Editing a nanobody against a bacterial glucose transporter

The target, the bacterial PTS system glucose-specific transporter subunit IIBC, possibly just one domain of it, had this sequence: MRLLKEHQTIVAGLGGKDNIEIVDCCATRLRVTLHQNDKVDKVLLESTGAKGVIQQGTGVQVIYGPHVTVIKNEIEELLGD

The starting binder, a nanobody numbered here sequentially along its chain, was: QVQLVESGGGLVQAGGSLRLSCTASGRTFNLGIMAWFRQAPGKEREFLATVFVSSGITYYMDSVKGRFTISRDKGKNTVYLQMDSLKPEDTAVYYCTAVQYDEGVTLYWGQGTQVTVSS

The two are predicted to dock like this:
Amino acid sequence: MRLLKEHQTIVAGLGGKDNIEIVDCCATRLRVTLHQNDKVDKVLLESTGAKGVIQQGTGVQVIYGPHVTVIKNEIEELLGD
Amino acid sequence: QVQLVESGGGLVQAGGSLRLSCTASGRTFNLGIMAWFRQAPGKEREFLATVFVSSGITYYMDSVKGRFTISRDKGKNTVYLQMDSLKPEDTAVYYCTAVQYDEGVTLYWGQGTQVTVSS
Repeated sequence: MRLLKEHQTIVAGLGGKDNIEIVDCCATRLRVTLHQNDKVDKVLLESTGAKGVIQQGTGVQVIYGPHVTVIKNEIEELLGD
Repeated sequence: QVQLVESGGGLVQAGGSLRLSCTASGRTFNLGIMAWFRQAPGKEREFLATVFVSSGITYYMDSVKGRFTISRDKGKNTVYLQMDSLKPEDTAVYYCTAVQYDEGVTLYWGQGTQVTVSS
């Protein structure tokens, strides 16, 4: 995996490692549970190719497309480190 | 610090083309993402396209896909936006952004360049 810097940008756009509680995905969307929803940076997420950002409560859905499982897995690796 | 300077904006007739340029200067190490946004009068800023600097992977919003092409010049920290089949709705200030990886993630904005598409 050689896209770690770009996925660091996704984590930053979600408010950083400490802001992320759960990362999941469904179909074309990254589904993330956050501690603080007001830390989301839409510009950073869009810069990584997000097609849309939907915030509701402490959850956020980031629309990427069919490759979203790869994104989820690489974010999980960043969070585990 | 990174400074971003856009150029290439101007007046063009509908159906025409323009090529925007954005050059990064200053401490330009570890720039990983460069992108284009625009803002029309009275509207929210809109993301258009991005290029991942190391891989060359690009993404486009559907509104510009097929008409706009983002590309880069590897040796000059320069990104381009080729805009074809321009419409009056494309009239906006166009902004370049760059993401730098230092101790964290830093986003830089250019000053913008005006594009006006006449009927």

The site on the target took in two helical stretches, one with Lys5, Glu6, Gln8, Thr9 and Ala12, the other with Val43, Leu44, Glu46, Ser47 and Thr48. Nearby lay loop residues Gly49, Ala50 and His67, and Lys51 on a strand. All structures here were modeled, so every binding effect is a prediction, not a measurement. Each round edited the working design, the best nanobody up to that point.

We begin in CDR2, where the first round paired Ser54→Asn with Tyr59→Gln. Ser54 had no steady contact, while Tyr59 rested against the target's Thr48 and Gly49. Incorporating both was predicted to reduce affinity. Asn54 found no partner, and Gln59 only grazed those two residues. Lost ring packing may have mattered, but the pair could not be separated.

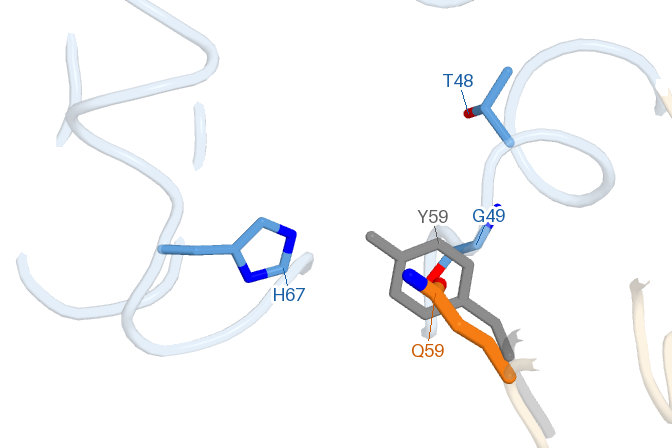
Tyr59→Gln beside Thr48, Gly49 and His67, with the old side chain gray, the new one orange and target residues blue. These views use one predicted model apiece and draw its polar contacts as dashes; the text follows the consensus of the predictions, so the two can differ.

Round two tried Tyr101→Lys and Leu107→Asn in CDR3. Tyr101 lay against the target's Lys5 and hydrogen-bonded to its backbone and to Thr9; Leu107 covered Val43 and Leu44. With these in place, predicted binding fell sharply. No reliable pose emerged. A positive charge beside Lys5 and a polar amide on a hydrophobic patch were both plausible causes.

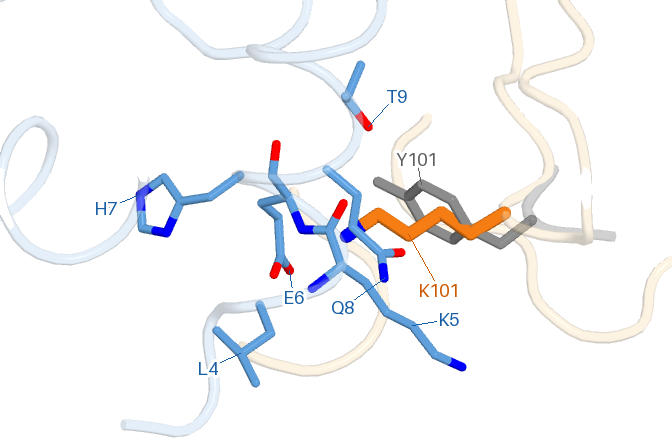
Tyr101→Lys, laid onto the earlier pose, beside target residues Leu4 through Thr9.

Round three combined Val53→Trp, at a CDR2 position without steady contact, and Leu107→Met, over the target's Val43 and Leu44. The predicted effect was weaker binding. Trp53 reached nothing and Met107 kept both partners, while the binder's Ile33 gained Thr48 and its Tyr101 gained Gln8. These contacts did not explain the decline.

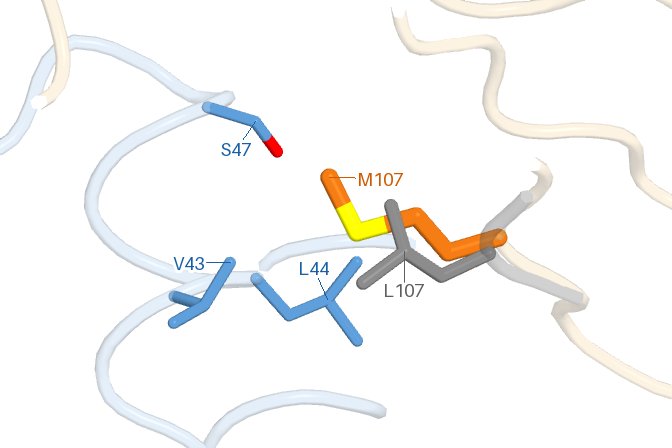
Leu107→Met beside the target's Val43, Leu44 and Ser47.

Next came Tyr59→Gly and Tyr101→Phe, removing the ring on the target's Thr48 and Gly49 and the hydroxyl from the ring on Lys5. The predicted consequence was roughly preserved binding. Gly59 made no steady contact, and Phe101 stayed against Lys5 without either hydrogen bond. Those bonds and Tyr59's ring seemed dispensable, which cast doubt on lost packing as the explanation for round one.

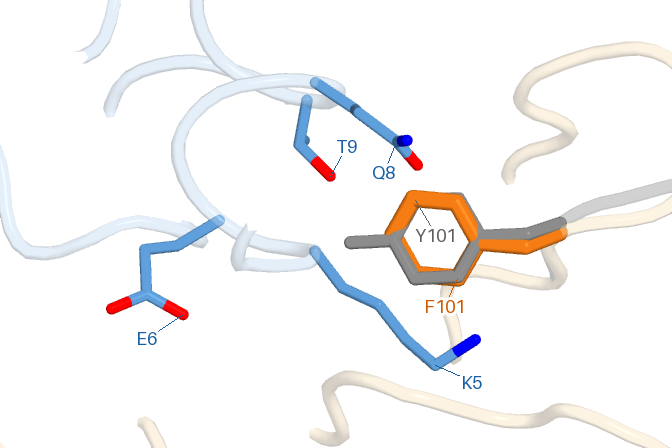
Tyr101→Phe beside the target's Lys5, Glu6, Gln8 and Thr9.

Round five made Asn30→Asp in CDR1, where the asparagine just brushed the target's Lys5. Incorporating it was predicted to leave affinity about the same. Asp30 formed a salt bridge with Lys5, but exposed charges give up favorable contact with water to pair, perhaps cancelling the gain. The starting sequence remained the working design.

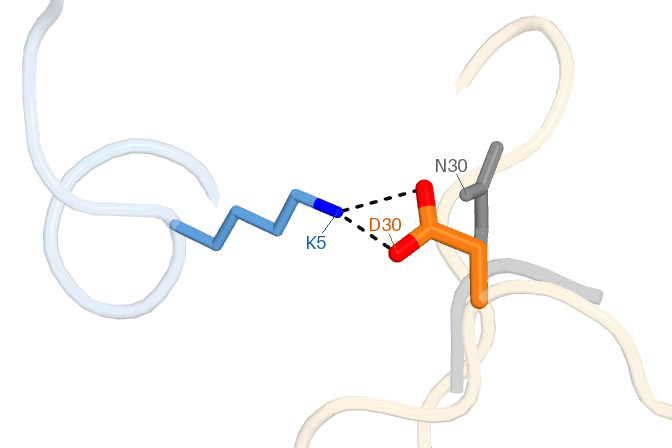
Asn30→Asp beside the target's Lys5.

Round six tried Val99→Ile in CDR3, where valine scarcely reached the target's Thr9 and Leu44. With isoleucine in place, predicted binding rose. Ile99 settled against Leu44, its extra carbon probably closing a hydrophobic gap. This became the working design.

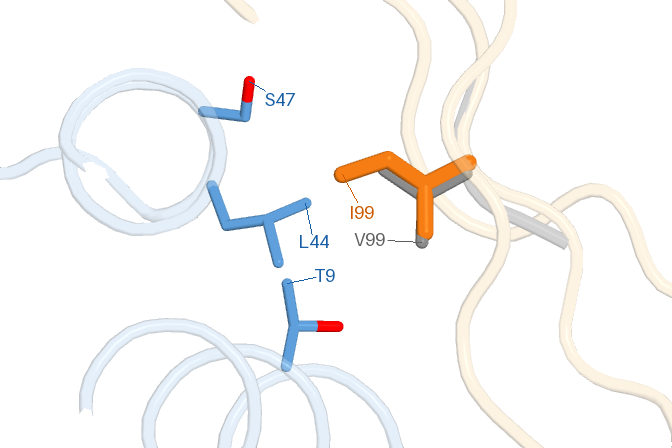
Val99→Ile beside the target's Thr9, Leu44 and Ser47.

In round seven, Tyr101→Thr replaced the ring that lay on the target's Lys5 and hydrogen-bonded to it and Thr9. Modeled binding came out about level, and the edit was not kept. Thr101 lost the hydrogen bonds but still leaned on Lys5, and the binder's Ile99 picked up Thr9. Apparently a small side chain could do this job.

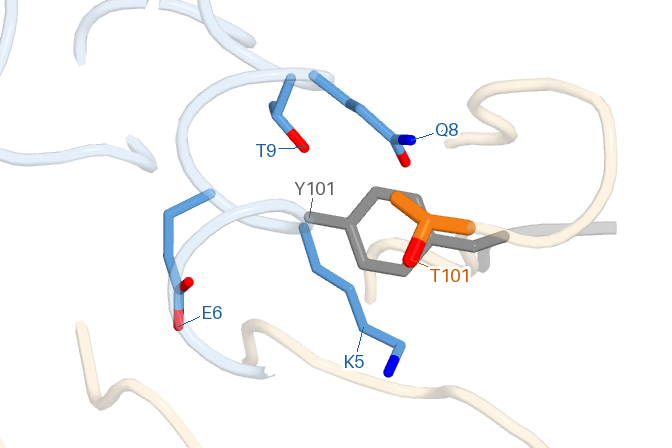
Tyr101→Thr beside the target's Lys5, Glu6, Gln8 and Thr9.

Round eight made Ile33→Val in CDR1, at a residue touching the target's Glu6, Thr9 and Ser47. The predicted consequence was greatly weakened binding. Val33 retained only Ser47. Isoleucine had spanned both helical stretches, and a side chain one carbon shorter seemingly could not.

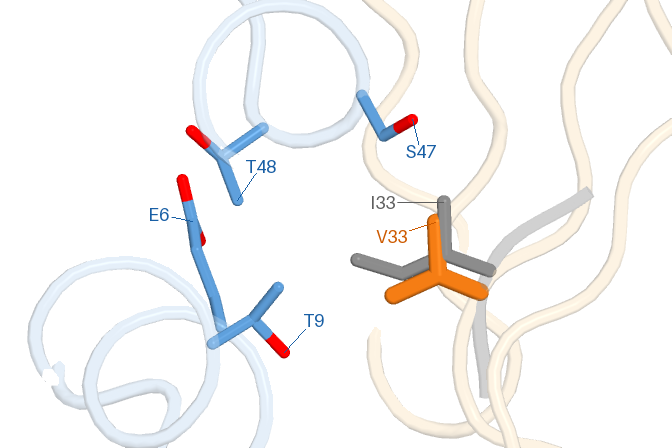
Ile33→Val beside the target's Glu6, Thr9, Ser47 and Thr48.

Round nine paired Asn30→Asp with Gln100→Asp in CDR3. Asn30 skimmed the target's Lys5, and Gln100 had no steady partner. Incorporating both was predicted to boost affinity. Asp30 again formed its salt bridge, while Asp100 made no lasting contact. Asp30 alone had been neutral, though before Ile99 arrived, so the gain could have come from Asp100 or from the combination. Both edits joined Ile99 in the working design.

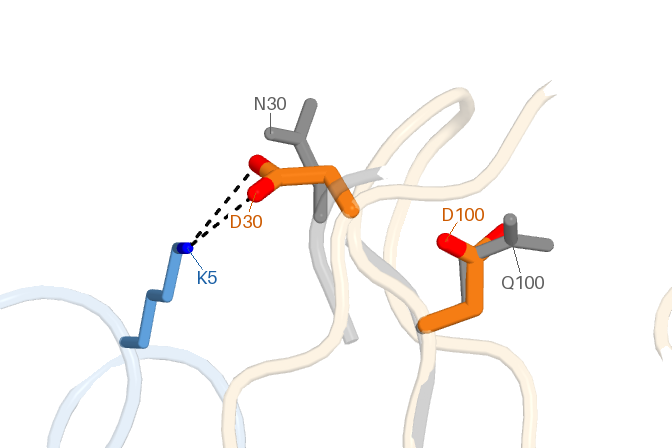
Asn30→Asp and Gln100→Asp, with the target's Lys5.

Round ten brought Phe52→Leu and Tyr59→Ser in CDR2. Phe52 sat against the target's Glu6 and Thr48, and Tyr59 by now only against Gly49. With these in place, predicted binding fell steeply. Leu52 kept just Glu6, Ser59 hardly met Gly49, and the pose shifted, costing the binder's Ile33 its hold on Thr9 and Ser47, and Ile99 its hold on Leu44. Since glycine had been tolerated at 59, losing Phe52 was the likelier cause, though it was not isolated.

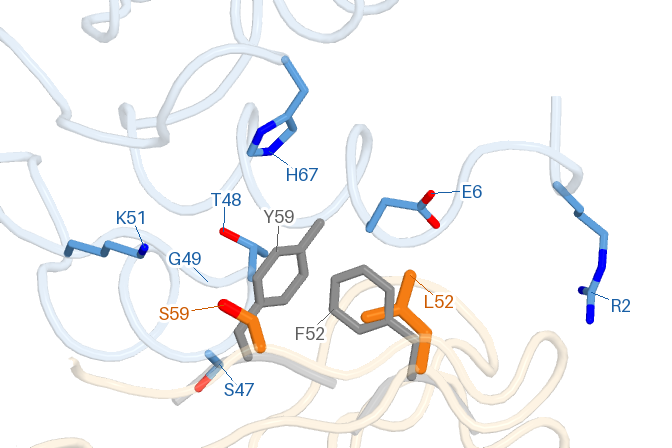
Phe52→Leu and Tyr59→Ser among target residues including Glu6, Ser47, Thr48 and Gly49.

Round eleven combined Leu31→Ile in CDR1 with Glu103→Asp in CDR3. Leu31 grazed the target's Lys5, and Glu103 had no steady contact. The expected effect was weaker binding. Neither new residue engaged the target, and so small a change in contacts offered little explanation.

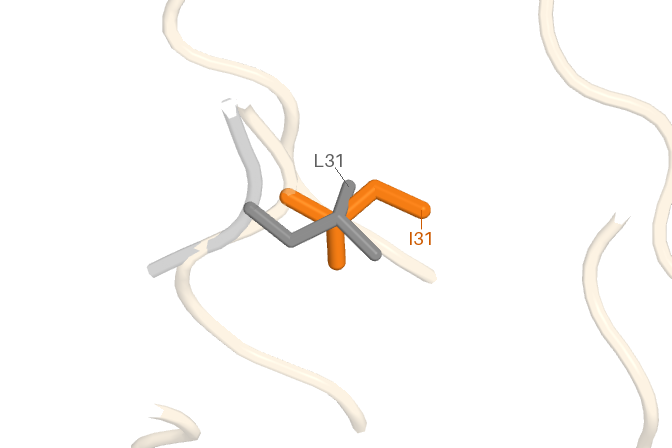
Leu31→Ile, with no target residue close enough to draw.

Round twelve took Glu103→Asp alone, at that same non-contacting position. The predicted consequence was weakened binding. Asp103 also had no partner, so any effect was presumably indirect, perhaps through loop shape. This edit could have accounted for the previous result without Leu31→Ile.

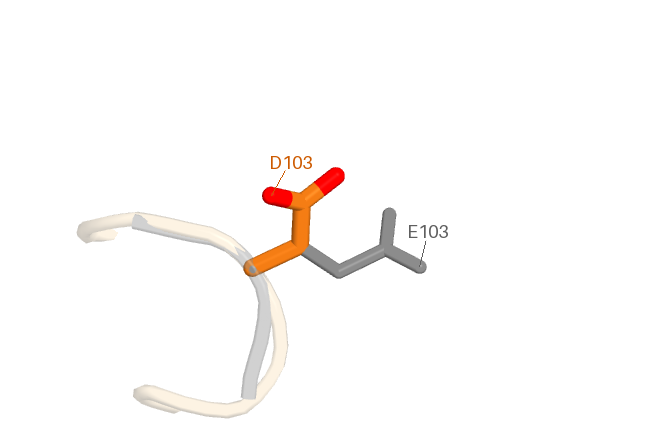
Glu103→Asp, with no target residue close enough to draw.

Round thirteen tried Phe52→Asn, replacing the ring against the target's Glu6 and Thr48. Incorporating it was predicted to cut affinity severely. The model gave no dependable pose. A small polar amide probably could not replace the broad nonpolar face, and this time the edit stood alone.

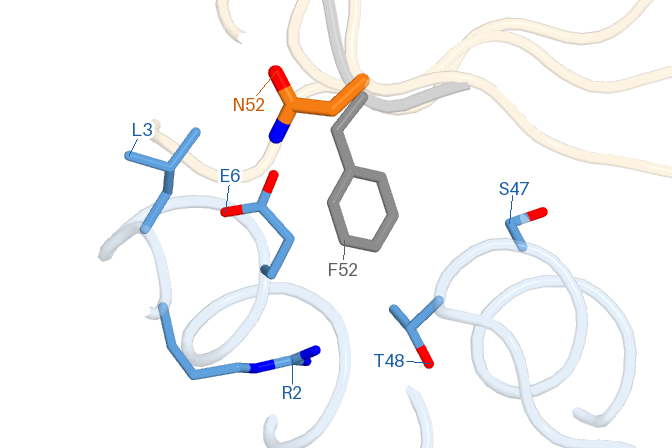
Phe52→Asn, laid onto the earlier pose, near the target's Arg2, Leu3, Glu6, Ser47 and Thr48.

Round fourteen made Tyr101→Gln, again at the residue lying on the target's Lys5 and hydrogen-bonding to it and Thr9. With glutamine in place, predicted binding fell. Gln101 kept both hydrogen bonds but no longer packed against Lys5, and the binder's Asp30 lost its salt bridge. Phenylalanine and threonine had kept the packing without the bonds, suggesting that packing mattered more, perhaps by steadying the lysine.

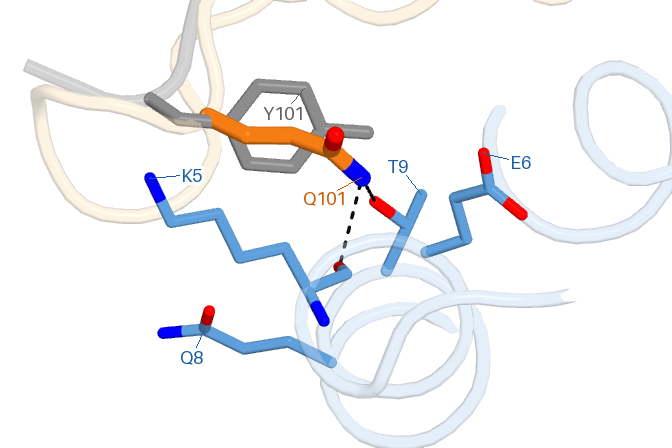
Tyr101→Gln beside the target's Lys5, Glu6, Gln8 and Thr9.

Round fifteen paired Asp30→Trp with Ile33→Ser in CDR1. Asp30 held the salt bridge to the target's Lys5, and Ile33 now touched Thr9 and Ser47. The computed effect was much weaker binding. Neither replacement made steady contact, although the binder's Tyr59 regained Thr48. Shrinking Ile33 had already been costly, but the lost salt bridge may have contributed too.

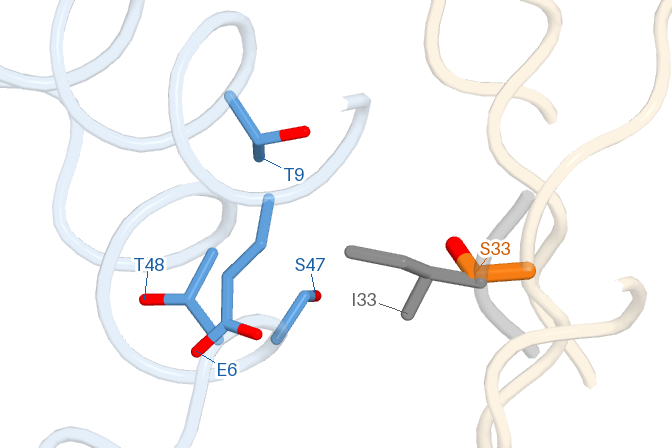
Ile33→Ser beside the target's Glu6, Thr9, Ser47 and Thr48.

Round sixteen made Ile99→Val, at the side chain resting on the target's Leu44. The predicted consequence was weakened binding. Val99 once more only brushed Thr9 and Leu44, supporting the idea that the extra carbon filled a gap, even with both aspartates present.

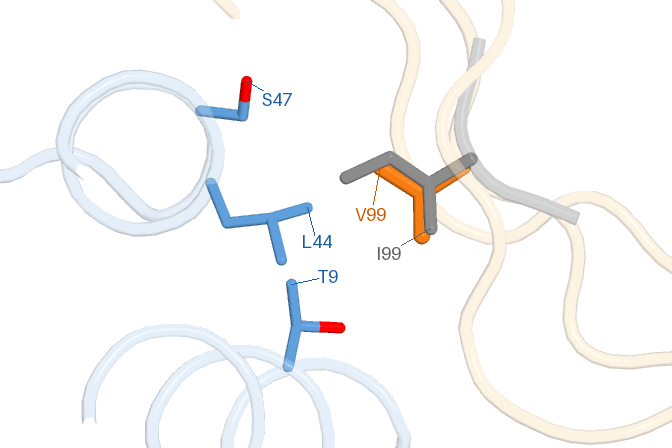
Ile99→Val beside the target's Thr9, Leu44 and Ser47.

Round seventeen combined Phe52→Val with Ser55→Phe in CDR2. Phe52 lay against the target's Glu6 and Thr48, while Ser55 had no steady contact. Incorporating both was predicted to reduce affinity greatly. No trustworthy pose was found. This fitted the other losses of Phe52, although the added bulk at 55 could not be ruled out.

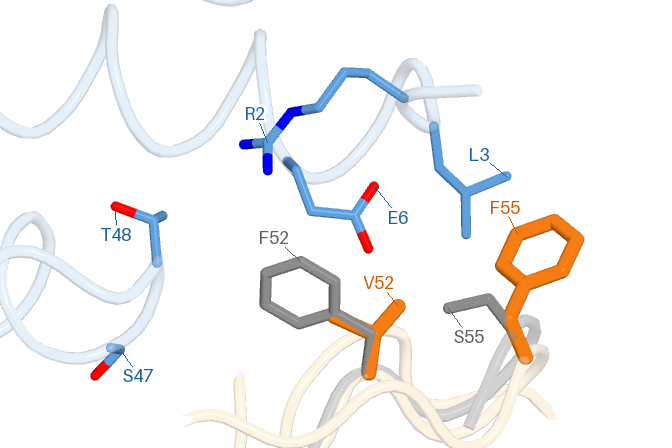
Phe52→Val and Ser55→Phe, laid onto the earlier pose, near the target's Arg2, Leu3, Glu6, Ser47 and Thr48.

The best design overall came from round nine and carried Asn30→Asp, Val99→Ile and Gln100→Asp. Its interface was confidently modeled, and it was predicted to bind far better than the start. Its sequence was: QVQLVESGGGLVQAGGSLRLSCTASGRTFDLGIMAWFRQAPGKEREFLATVFVSSGITYYMDSVKGRFTISRDKGKNTVYLQMDSLKPEDTAVYYCTAIDYDEGVTLYWGQGTQVTVSS

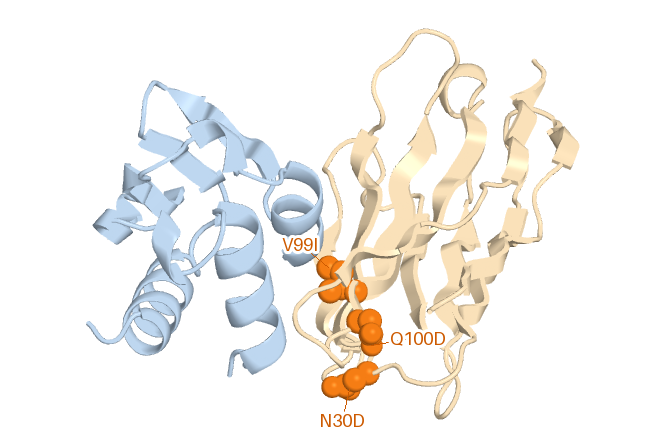
The final complex, with the target pale blue, the binder pale orange and side chains that differ from the start as orange spheres.

So what did this target want? The predictions favored nonpolar side chains long enough to reach both helical stretches: the binder's Ile33 on Thr9 and Ser47, Phe52 on Glu6 and Thr48, and Ile99 on Leu44. They favored a residue at 101 that packed against the target's Lys5, along with the aspartate pair at 30 and 100. Leu107 over Val43 and Leu44 was worth keeping, though never changed alone, whereas Tyr59 appeared less essential.

Other binder contacts went untested: Phe37 and Trp109 on the target's Val43, Phe47 on Glu46, Thr50 hydrogen-bonded to the Ser47 backbone, and Val105 on Gln8, Thr9, Ala12 and Leu44. The predictions argued against shortening Ile33 or Ile99, removing the ring at 52, giving up packing at 101 while keeping only hydrogen bonds, and assuming that a residue without contacts, such as Glu103, was free to change.